Fitting an antibody to a thioredoxin family protein

A loop methionine, surrounded by side chains from the antibody's heavy chain, is the landmark of this binding site. It belongs to a thioredoxin family protein from Candidatus Methanofastidiosa. All structures and binding outcomes here are computed, and none comes from an experiment.

The target, possibly one domain of the protein: MEFYGAECPTCKEMEKHLLKLKEVEGIEVTQFEVWHNSINQSIMMKYAKSRCMGVPFLFNKKNETFLCGLHDYESVKNWAKGVKE

The starting antibody Fv: VH: QVQLPESGPRLVKPSETLSLTCSVSGESVSRFLTVWTWIRQHPGKGLEWIGNIMGPENTAYSPSLKTRLTISIDTSKNQFYLRLNSATAADTAVYYCARSRNDKKHYGYGMGALDVWGQGTTVTVSS VL: DIVMTQSPLSLPVTPGEPASISCRSSQSLSKKIKNIQRDWYLQKPGQSPQLLIYLVSNRFSGVPDRFSGSGSGTYFTLKISRVEAEDVGVYYCMQVVQVPITFGQGTKVEIK

The two are predicted to dock like this:
């Protein structure tokens, strides 16, 4: 899952990583816009507690791993594939 | 305009609890993706981050203060608080409350830039 | 903890001259984050700090264009193209990539 703001500059950079992830690795991340969608805000707050105070926020419900803020493509790929650092 | 006046006792005795209030005006303390922050500045020194709160339960604390530190929100009063137990002379500082917004249309921050600051309040810990 | 080291710590300037302040982090964050969130603050005499630059190079609203930020990896710079008398005070860099959030020691800019 990704939680993001439509106008967020760091989220726009993360989008480039998510597009590359889909094209190169075939992994698709479900995206939740939270700047204009109150339902998605409530969803984000459930998972962000003690983990993250902003966007972009990547969270894997299966193993509870996360990335808070903008990370490079290799970090996003490792997170998506379940590789622990 | 958003304003963040700090208030609380100016003199605290050693071993007592240092308690400060930040009164938020111009927006809700519950605003989505808005992080409320305490910063302090020791006499003649630089800035030190104390901790953050976003919503009533999402906190991050400085590891050096964590065992003595509580930051909380009261939505009905539109305030957030600093509580630092077992005060010592080393806690003497000017204390600031500050805000970052991670929902702003143009500029999203993670635990980011502090765009509004209070005027600061001086707390002296002395017997 | 990421230590933020500013240089110089004291910077006497002549009005109209350029000024440059550097900030170095003790750890490279480029392994995980290439665009490290670095902010610059100015604390004018007797005032609270105010935001100048966020996300390395973005000027905050109302900040004059004589202020610019740049950098990558562990090394970041704030530049003032032509110093004015109102630019005096203490400048702080800040990182918000990891807890604890840390500031540089401050650079005192003053008129010669």
């Amino acid at each position: 899952m990704e939680f993001y703001g439509a106008e967020c500059p760091t989220c726009k950079e993360m989008e480039k990583h998510l597009l590359k992830l889909k094209e190169v690795e075939g992994i698709e991340v479900t995206q939740f816009e939270v700047w204009h969608n109150s339902i998605n805000q409530s969803i984000m707050m459930k998972y962000a507690k003690s983990r993250c105070m902003g966007v972009p926020f990547l969270f894997n419900k299966k193993n509870e791993t996360f990335l808070c803020g903008l990370h490079d493509y290799e970090s996003v790929k490792n997170w998506a594939k379940g590789v622990k650092e | 305009q958003v304003q963040l006046p700090e208030s609380g006792p100016r003199l605290v005795k050693p071993s007592e609890t240092l308690s400060l209030t930040c009164s938020v005006s111009g927006e809700s303390v519950s605003r989505f993706l808005t992080v409320w922050t305490w910063i302090r500045q020791h006499p003649g020194k630089g800035l030190e981050w104390i901790g953050n709160i976003m919503g009533p339960e999402n906190t991050a604390y400085s590891p050096s203060l964590k065992t003595r530190l509580t930051i909380s929100i009261d939505t009905s009063k539109n305030q957030f608080y600093l509580r630092l137990n077992s005060a010592t002379a080393a806690d003497t500082a000017v204390y600031y409350c500050a805000r970052s917004r991670n929902d702003k249309k143009h500029y999203g921050y993670g635990m980011g830039a502090l765009d509004v600051w209070g005027q600061g309040t001086t707390v002296t810990v002395s017997s | 903890d990421i230590v933020m080291t500013q240089s110089p710590l004291s910077l006497p300037v002549t009005p109209g001259e350029p000024a440059s302040i550097s900030c170095r982090s003790s750890q490279s964050l480029s392994k995980k984050i290439k665009n490290i969130q670095r902010d610059w603050y100015l604390q004018k005499p007797g005032q609270s700090p105010q935001l100048l630059i966020y996300l390395v190079s973005n000027r905050f609203s109302g900040v004059p264009d004589r202020f610019s930020g740049s950098g990558s990896g562990t090394y970041f710079t704030l530049k003032i193209s032509r110093v004015e008398a109102e630019d005096v005070g203490v400048y702080y860099c800040m990182q918000v990539v990891q807890v604890p959030i840390t500031f540089g020691q401050g650079t005192k800019v003053e008129i010669k």

Numbering is sequential along each chain. Antibody residues carry VH or VL, and unlabelled residues, including that methionine, Met53, belong to the target. Each round is compared with the reference, the best design so far.

1. Q: What happens with glutamate in place of VH Asn58 and arginine in place of VL Ser30? A: The pair is predicted to impair binding and is dropped. VH Asn58 hydrogen-bonds to the backbone of Ala48, Ser50 and Cys52 and rests against Lys49 and Met53, while VL Ser30 has no lasting contact. The variant cannot be placed reliably, but glutamate lacks asparagine's hydrogen-bond donor, which may matter.

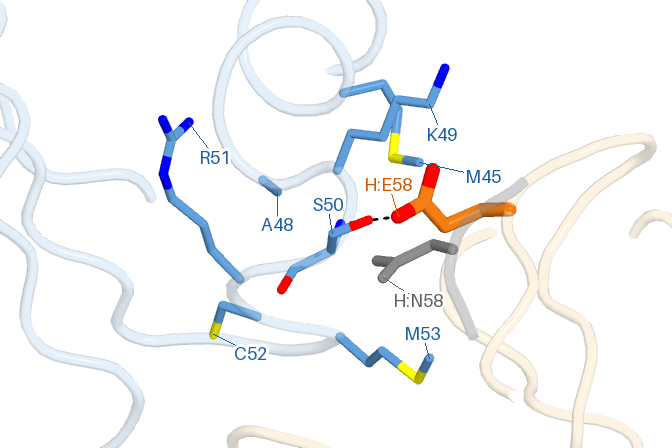
Glutamate in place of VH Asn58 near target Ala48 to Met53, with the old side chain gray, the new one orange and target residues blue. These views use one predicted model apiece and draw its polar contacts as dashes; a bond that most other predictions lack is treated as absent in the text.

2. Q: What about phenylalanine in place of VH Gly108 and valine in place of VL Leu55? A: Predicted binding is about the same, so the reference stands. VH Gly108 skims Cys8, Pro9, Thr10 and Trp35, whereas the ring only grazes Cys68. The valine gives up a faint touch on Thr10, and VH Asn102 leaves Gly54. The added bulk apparently finds little to hold.

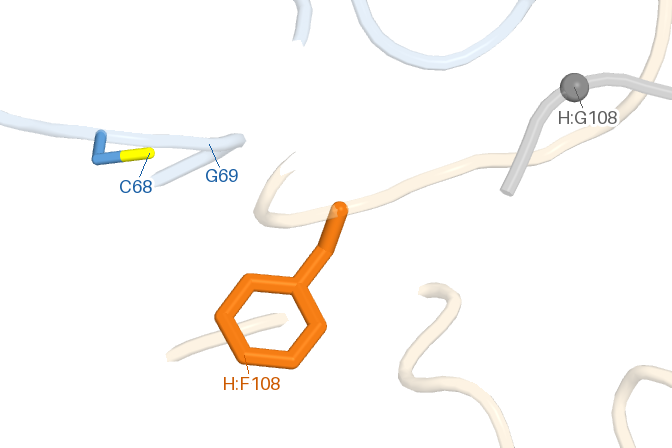
Phenylalanine in place of VH Gly108 near target Cys68 and Gly69, with the old binder overlaid on the new pose.

3. Q: How do threonine in place of VH Val35 and glutamate in place of VL Lys34 fare? A: Expected binding hardly moves, and neither is kept. Where lysine only brushes Asp72, VL Glu34 lies along Leu70, His71 and Asp72 and forms a backbone hydrogen bond with Leu70. The more polar threonine loosens contact with Met53, so the effects may cancel.

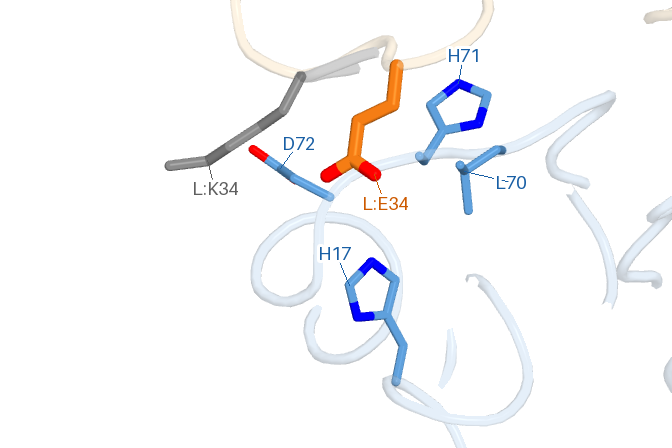
Glutamate in place of VL Lys34, with target Leu70, His71 and Asp72.

4. Q: What follows from histidine in place of VH Phe32 and arginine in place of VL Ser30? A: Little change in binding is predicted, and the reference stays. Histidine keeps the ring's contacts with Gln41 and Met45, loses Val34 and hydrogen-bonds to Ser42, while VH Leu33 picks up Val34 and Gln41. The arginine finds no steady partner, and its apparent tolerance here points to VH Glu58 as the problem in round 1.

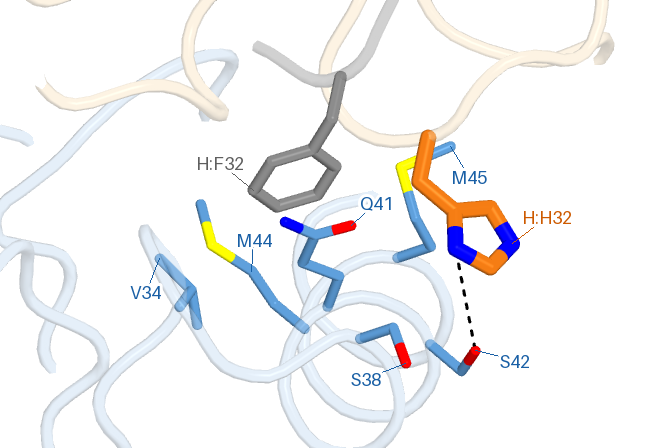
Histidine in place of VH Phe32, with target Val34, Gln41, Ser42 and Met45.

5. Q: And valine in place of VH His106, with lysine in place of VL Ser30? A: The variant is expected to bind about as well and is set aside. The histidine only grazes Pro9, and neither new side chain settles on the target, so there seems to be little at stake.

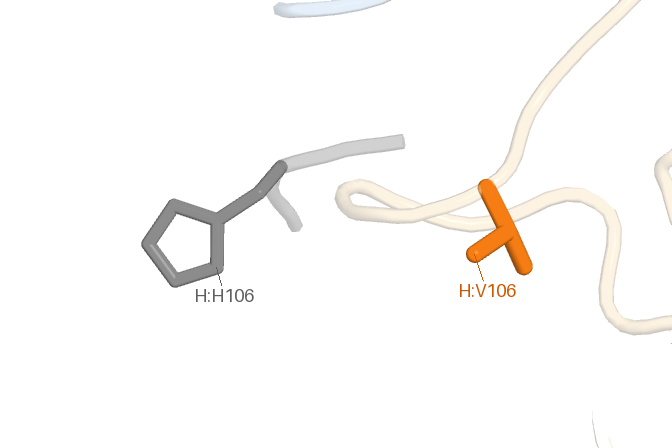
Valine in place of VH His106, with the old binder overlaid on the new pose and no target residue close enough to draw.

6. Q: What do isoleucine in place of VH Thr59 and glycine in place of VL Lys34 do? A: They are predicted to improve binding, giving a new reference. VL Gly34 makes a backbone hydrogen bond with Leu70, VL Lys32 loses its own with Asp72, and VH Tyr109 meets Cys68. Isoleucine, like threonine, only brushes Met53. Glycine's flexibility may help the loop settle, but the Leu70 bond also appears in round 3 without a net gain, and neither substitution is tested alone.

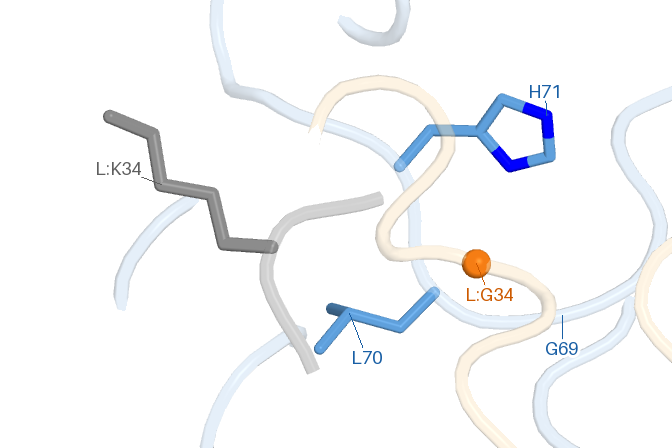
Glycine in place of VL Lys34 near target Gly69, Leu70 and His71, with the old binder overlaid on the new pose.

7. Q: What comes of glutamine in place of VH Asn102, phenylalanine in place of VH Met111 and glutamate in place of VL Gln98? A: This is expected to be a stronger binder, and all three carry forward. VH Asn102 hydrogen-bonds to Trp35 and the Met53 backbone, whereas glutamine lies against Gly54 and Val55 and bonds to the Val55 backbone. Its extra reach may suit this loop, though its share is not isolated. The phenylalanine touches Met53 more lightly than methionine does, and VL Glu98 has no stable contact. Elsewhere, VH Lys104 gains Glu7.

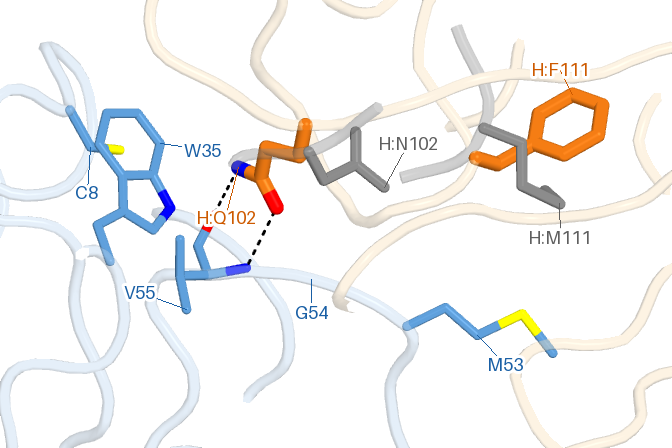
Glutamine in place of VH Asn102 and phenylalanine in place of VH Met111, with target Trp35, Met53, Gly54 and Val55.

8. Q: What about lysine in place of VH Tyr107 and leucine in place of VL Pro100? A: Binding is predicted to improve, and this becomes the reference. Lysine rests on Pro9 as tyrosine does, and neither proline nor leucine holds the target. Nearby, the backbones of VH Gly108 and VL Ile33 gain hydrogen bonds to Thr10 and His71 respectively, and VL Glu98 reaches Phe66, although VL Lys32 leaves His71. The benefit may lie in repositioned loops.

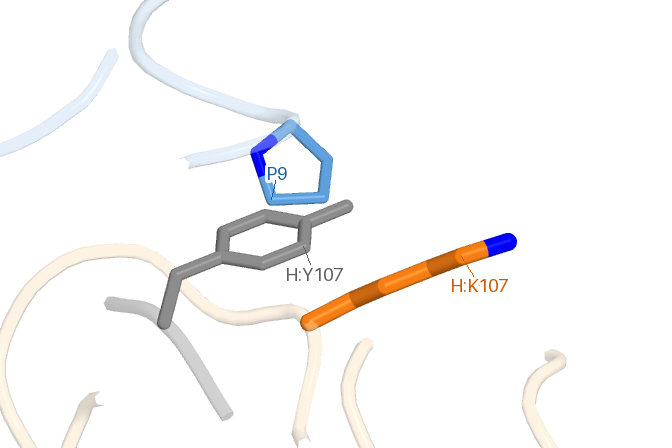
Lysine in place of VH Tyr107 beside target Pro9, with the old binder overlaid on the new pose.

9. Q: How does the design respond to valine in place of VH Asn58 and glycine in place of VH Asp103? A: It is expected to be a weaker binder, so the reference holds. Valine nestles among Met45, Ala48, Lys49 and Met53, but cannot reproduce asparagine's bonds to the Ser50 and Cys52 backbone. The salt bridge from VH Glu57 to Lys49 also goes, while VH position 103 skims Trp35 either way. Nonpolar contact seems a poor trade for these polar links.

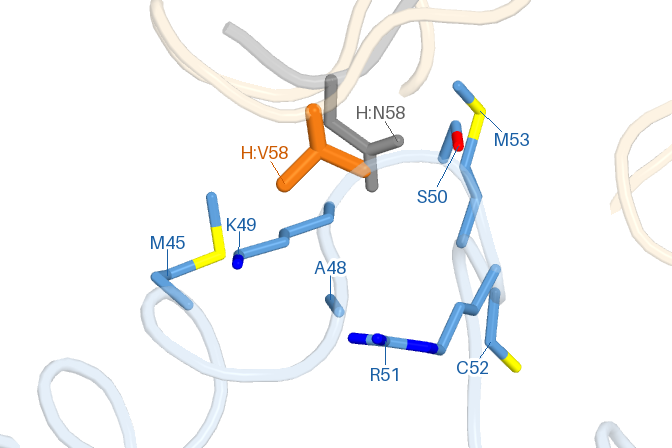
Valine in place of VH Asn58, with target Met45 and Ala48 to Met53.

10. Q: What happens with asparagine in place of VH Phe32 and arginine in place of VH Gln102? A: The pair is predicted to impair binding severely and is dropped. Phenylalanine covers Val34, Gln41, Met44 and Met45, while asparagine keeps only Gln41, adding a hydrogen bond. Arginine bonds to the backbone of Trp35 instead of Val55, and VH Leu33 leaves Gly54 and Val55. Uncovering the greasy patch and releasing Val55 could both contribute.

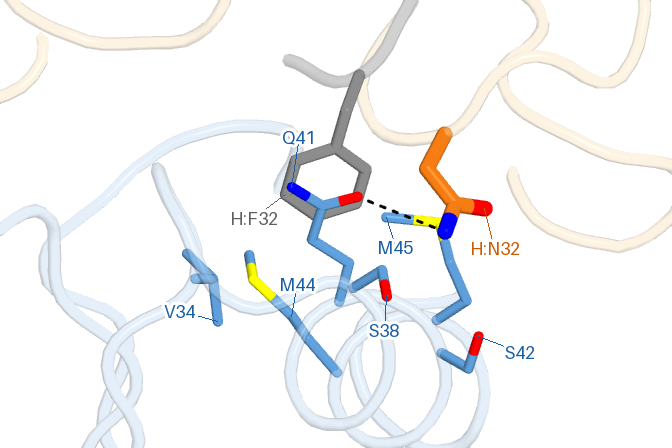
Asparagine in place of VH Phe32, with target Val34, Gln41, Met44 and Met45.

11. Q: And glutamate in place of VH Leu33, with phenylalanine in place of VH Asp103? A: A weaker binder is expected, and neither is kept. Leucine sits against Trp35, Gly54 and Val55, but neither new residue holds a contact. The links from VH Lys104 to Glu7 and VL Ile33 to His71 also disappear. A carboxylate probably suits leucine's largely nonpolar niche poorly.

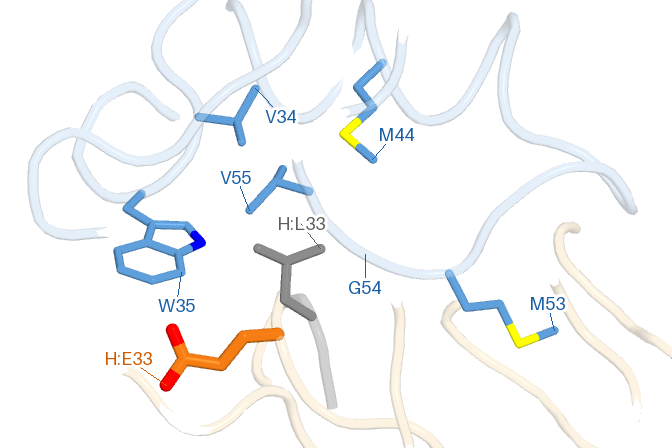
Glutamate in place of VH Leu33, with target Trp35, Gly54 and Val55.

12. Q: What do lysine in place of VH Pro56 and aspartate in place of VL Leu55 do? A: Together they are predicted to improve binding, and both join the reference. Neither position engages the target steadily before or after, and VH Gly108 loses its hydrogen bond to Thr10. The contacts do not explain this result.

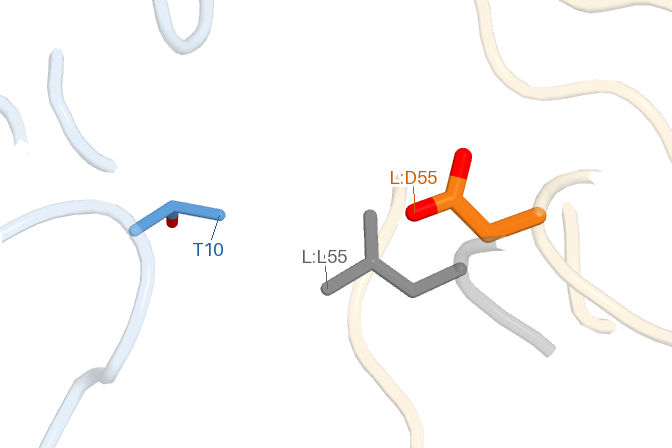
Aspartate in place of VL Leu55, with target Thr10.

13. Q: How do isoleucine in place of VH Leu33, lysine in place of VH Ile53 and valine in place of VH Met54 fare? A: The trio is predicted to impair binding and is discarded. Isoleucine loses leucine's hold on Trp35, Gly54 and Val55, and the shorter valine keeps Met53 but misses Met45. VH position 53 stays marginal, while VH Asn58 loses its Ala48 bond. Shape and reach appear to matter as well as greasiness.

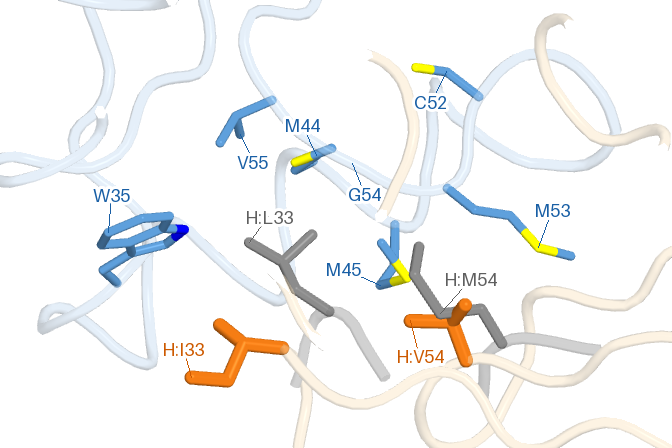
Isoleucine in place of VH Leu33 and valine in place of VH Met54, with target Trp35, Met45, Met53 and Val55.

14. Q: What follows from glutamine in place of VH Asn58 and phenylalanine in place of VL Ile33? A: This is expected to be a far weaker binder, and the reference stays. The longer amide bonds to the backbone of Met45 and Lys49 instead of Ala48, Ser50 and Cys52, and leaves Met53. The VH Glu57 salt bridge and the bond from VL Lys31 to Ser75 break, though VL Phe33 gains a backbone bond to His71. With rounds 1 and 9, this suggests that asparagine's length and chemistry both count.

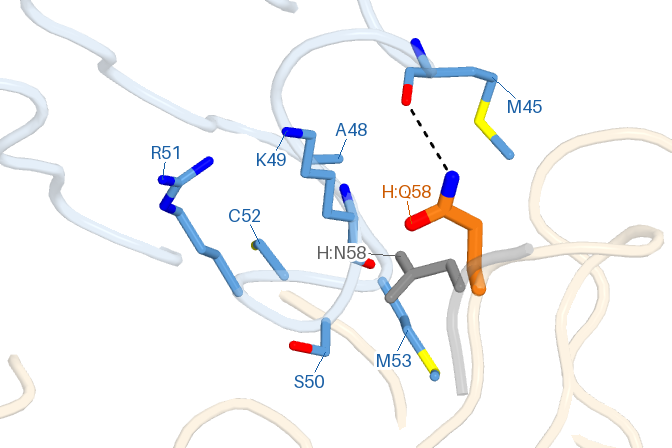
Glutamine in place of VH Asn58, with target Met45 and Ala48 to Met53.

15. Q: What about threonine in place of VL Glu98 and tyrosine in place of VL Val99? A: These substitutions are predicted to impair binding and are left behind. Threonine loses Phe66 and merely grazes Arg51. Valine fits against Arg51, Cys52 and Met53, whereas tyrosine, perhaps too bulky, shifts to Ser50 and Arg51. Backbone bonds from VL Lys31 to Ser75 and VL Asn35 to Leu70 also vanish.

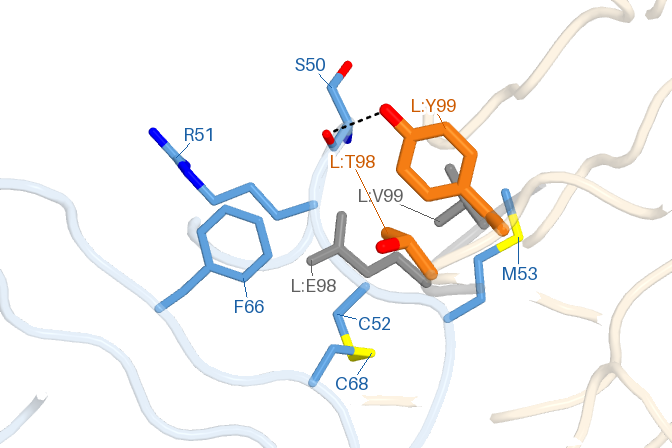
Threonine in place of VL Glu98 and tyrosine in place of VL Val99, with target Ser50 to Met53 and Phe66.

16. Q: What comes of arginine in place of VH His106 and proline in place of VL Glu98? A: The expected result is a weaker binder, so neither is adopted. VH position 106 remains without a steady partner, and proline meets Cys68 instead of Phe66. VH Tyr109 loses Thr10, and VL Lys31 loses Ser75. Proline's constrained backbone may reshape its loop.

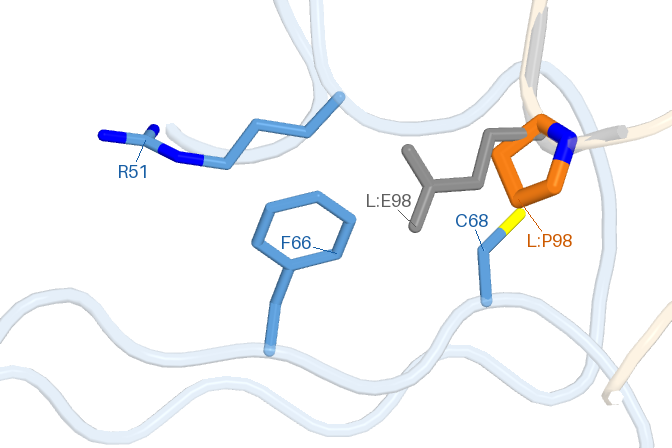
Proline in place of VL Glu98, with target Arg51, Phe66 and Cys68.

The best design is the reference from round 12, which also carries the substitutions of rounds 6, 7 and 8. It has a confidently modelled interface and is expected to be a far stronger binder than the start.

Its sequence: VH: QVQLPESGPRLVKPSETLSLTCSVSGESVSRFLTVWTWIRQHPGKGLEWIGNIMGKENIAYSPSLKTRLTISIDTSKNQFYLRLNSATAADTAVYYCARSRQDKKHKGYGFGALDVWGQGTTVTVSS VL: DIVMTQSPLSLPVTPGEPASISCRSSQSLSKKIGNIQRDWYLQKPGQSPQLLIYDVSNRFSGVPDRFSGSGSGTYFTLKISRVEAEDVGVYYCMQVVEVLITFGQGTKVEIK

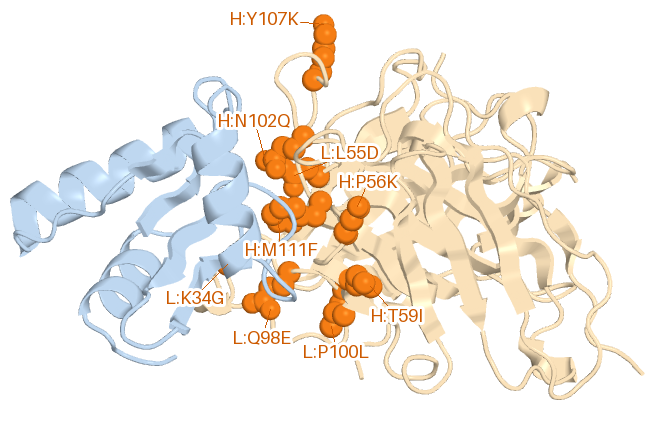
The whole final complex, with the target pale blue, the binder pale orange and side chains that differ from the start as orange spheres.

What does this target want? The predictions favor enclosing Met53 with mostly nonpolar side chains: VH Val35, VH Met54, VH Phe111 and VL Val99. They favor a ring at VH position 32 against the Gln41 to Met45 helix, and leucine at VH position 33 beside Trp35 and Val55. Target backbone is best met by amides of matching length, VH Asn58 and VH Gln102, while VH Glu57 pairs with Lys49 and VL Glu98 rests on Phe66.

They disfavor replacing VH Asn58, even with glutamine, putting a small polar residue at VH position 32, charging or reshaping VH Leu33, and disturbing VL Glu98 and VL Val99. Because the substitutions always come in groups, each of these preferences remains an inference.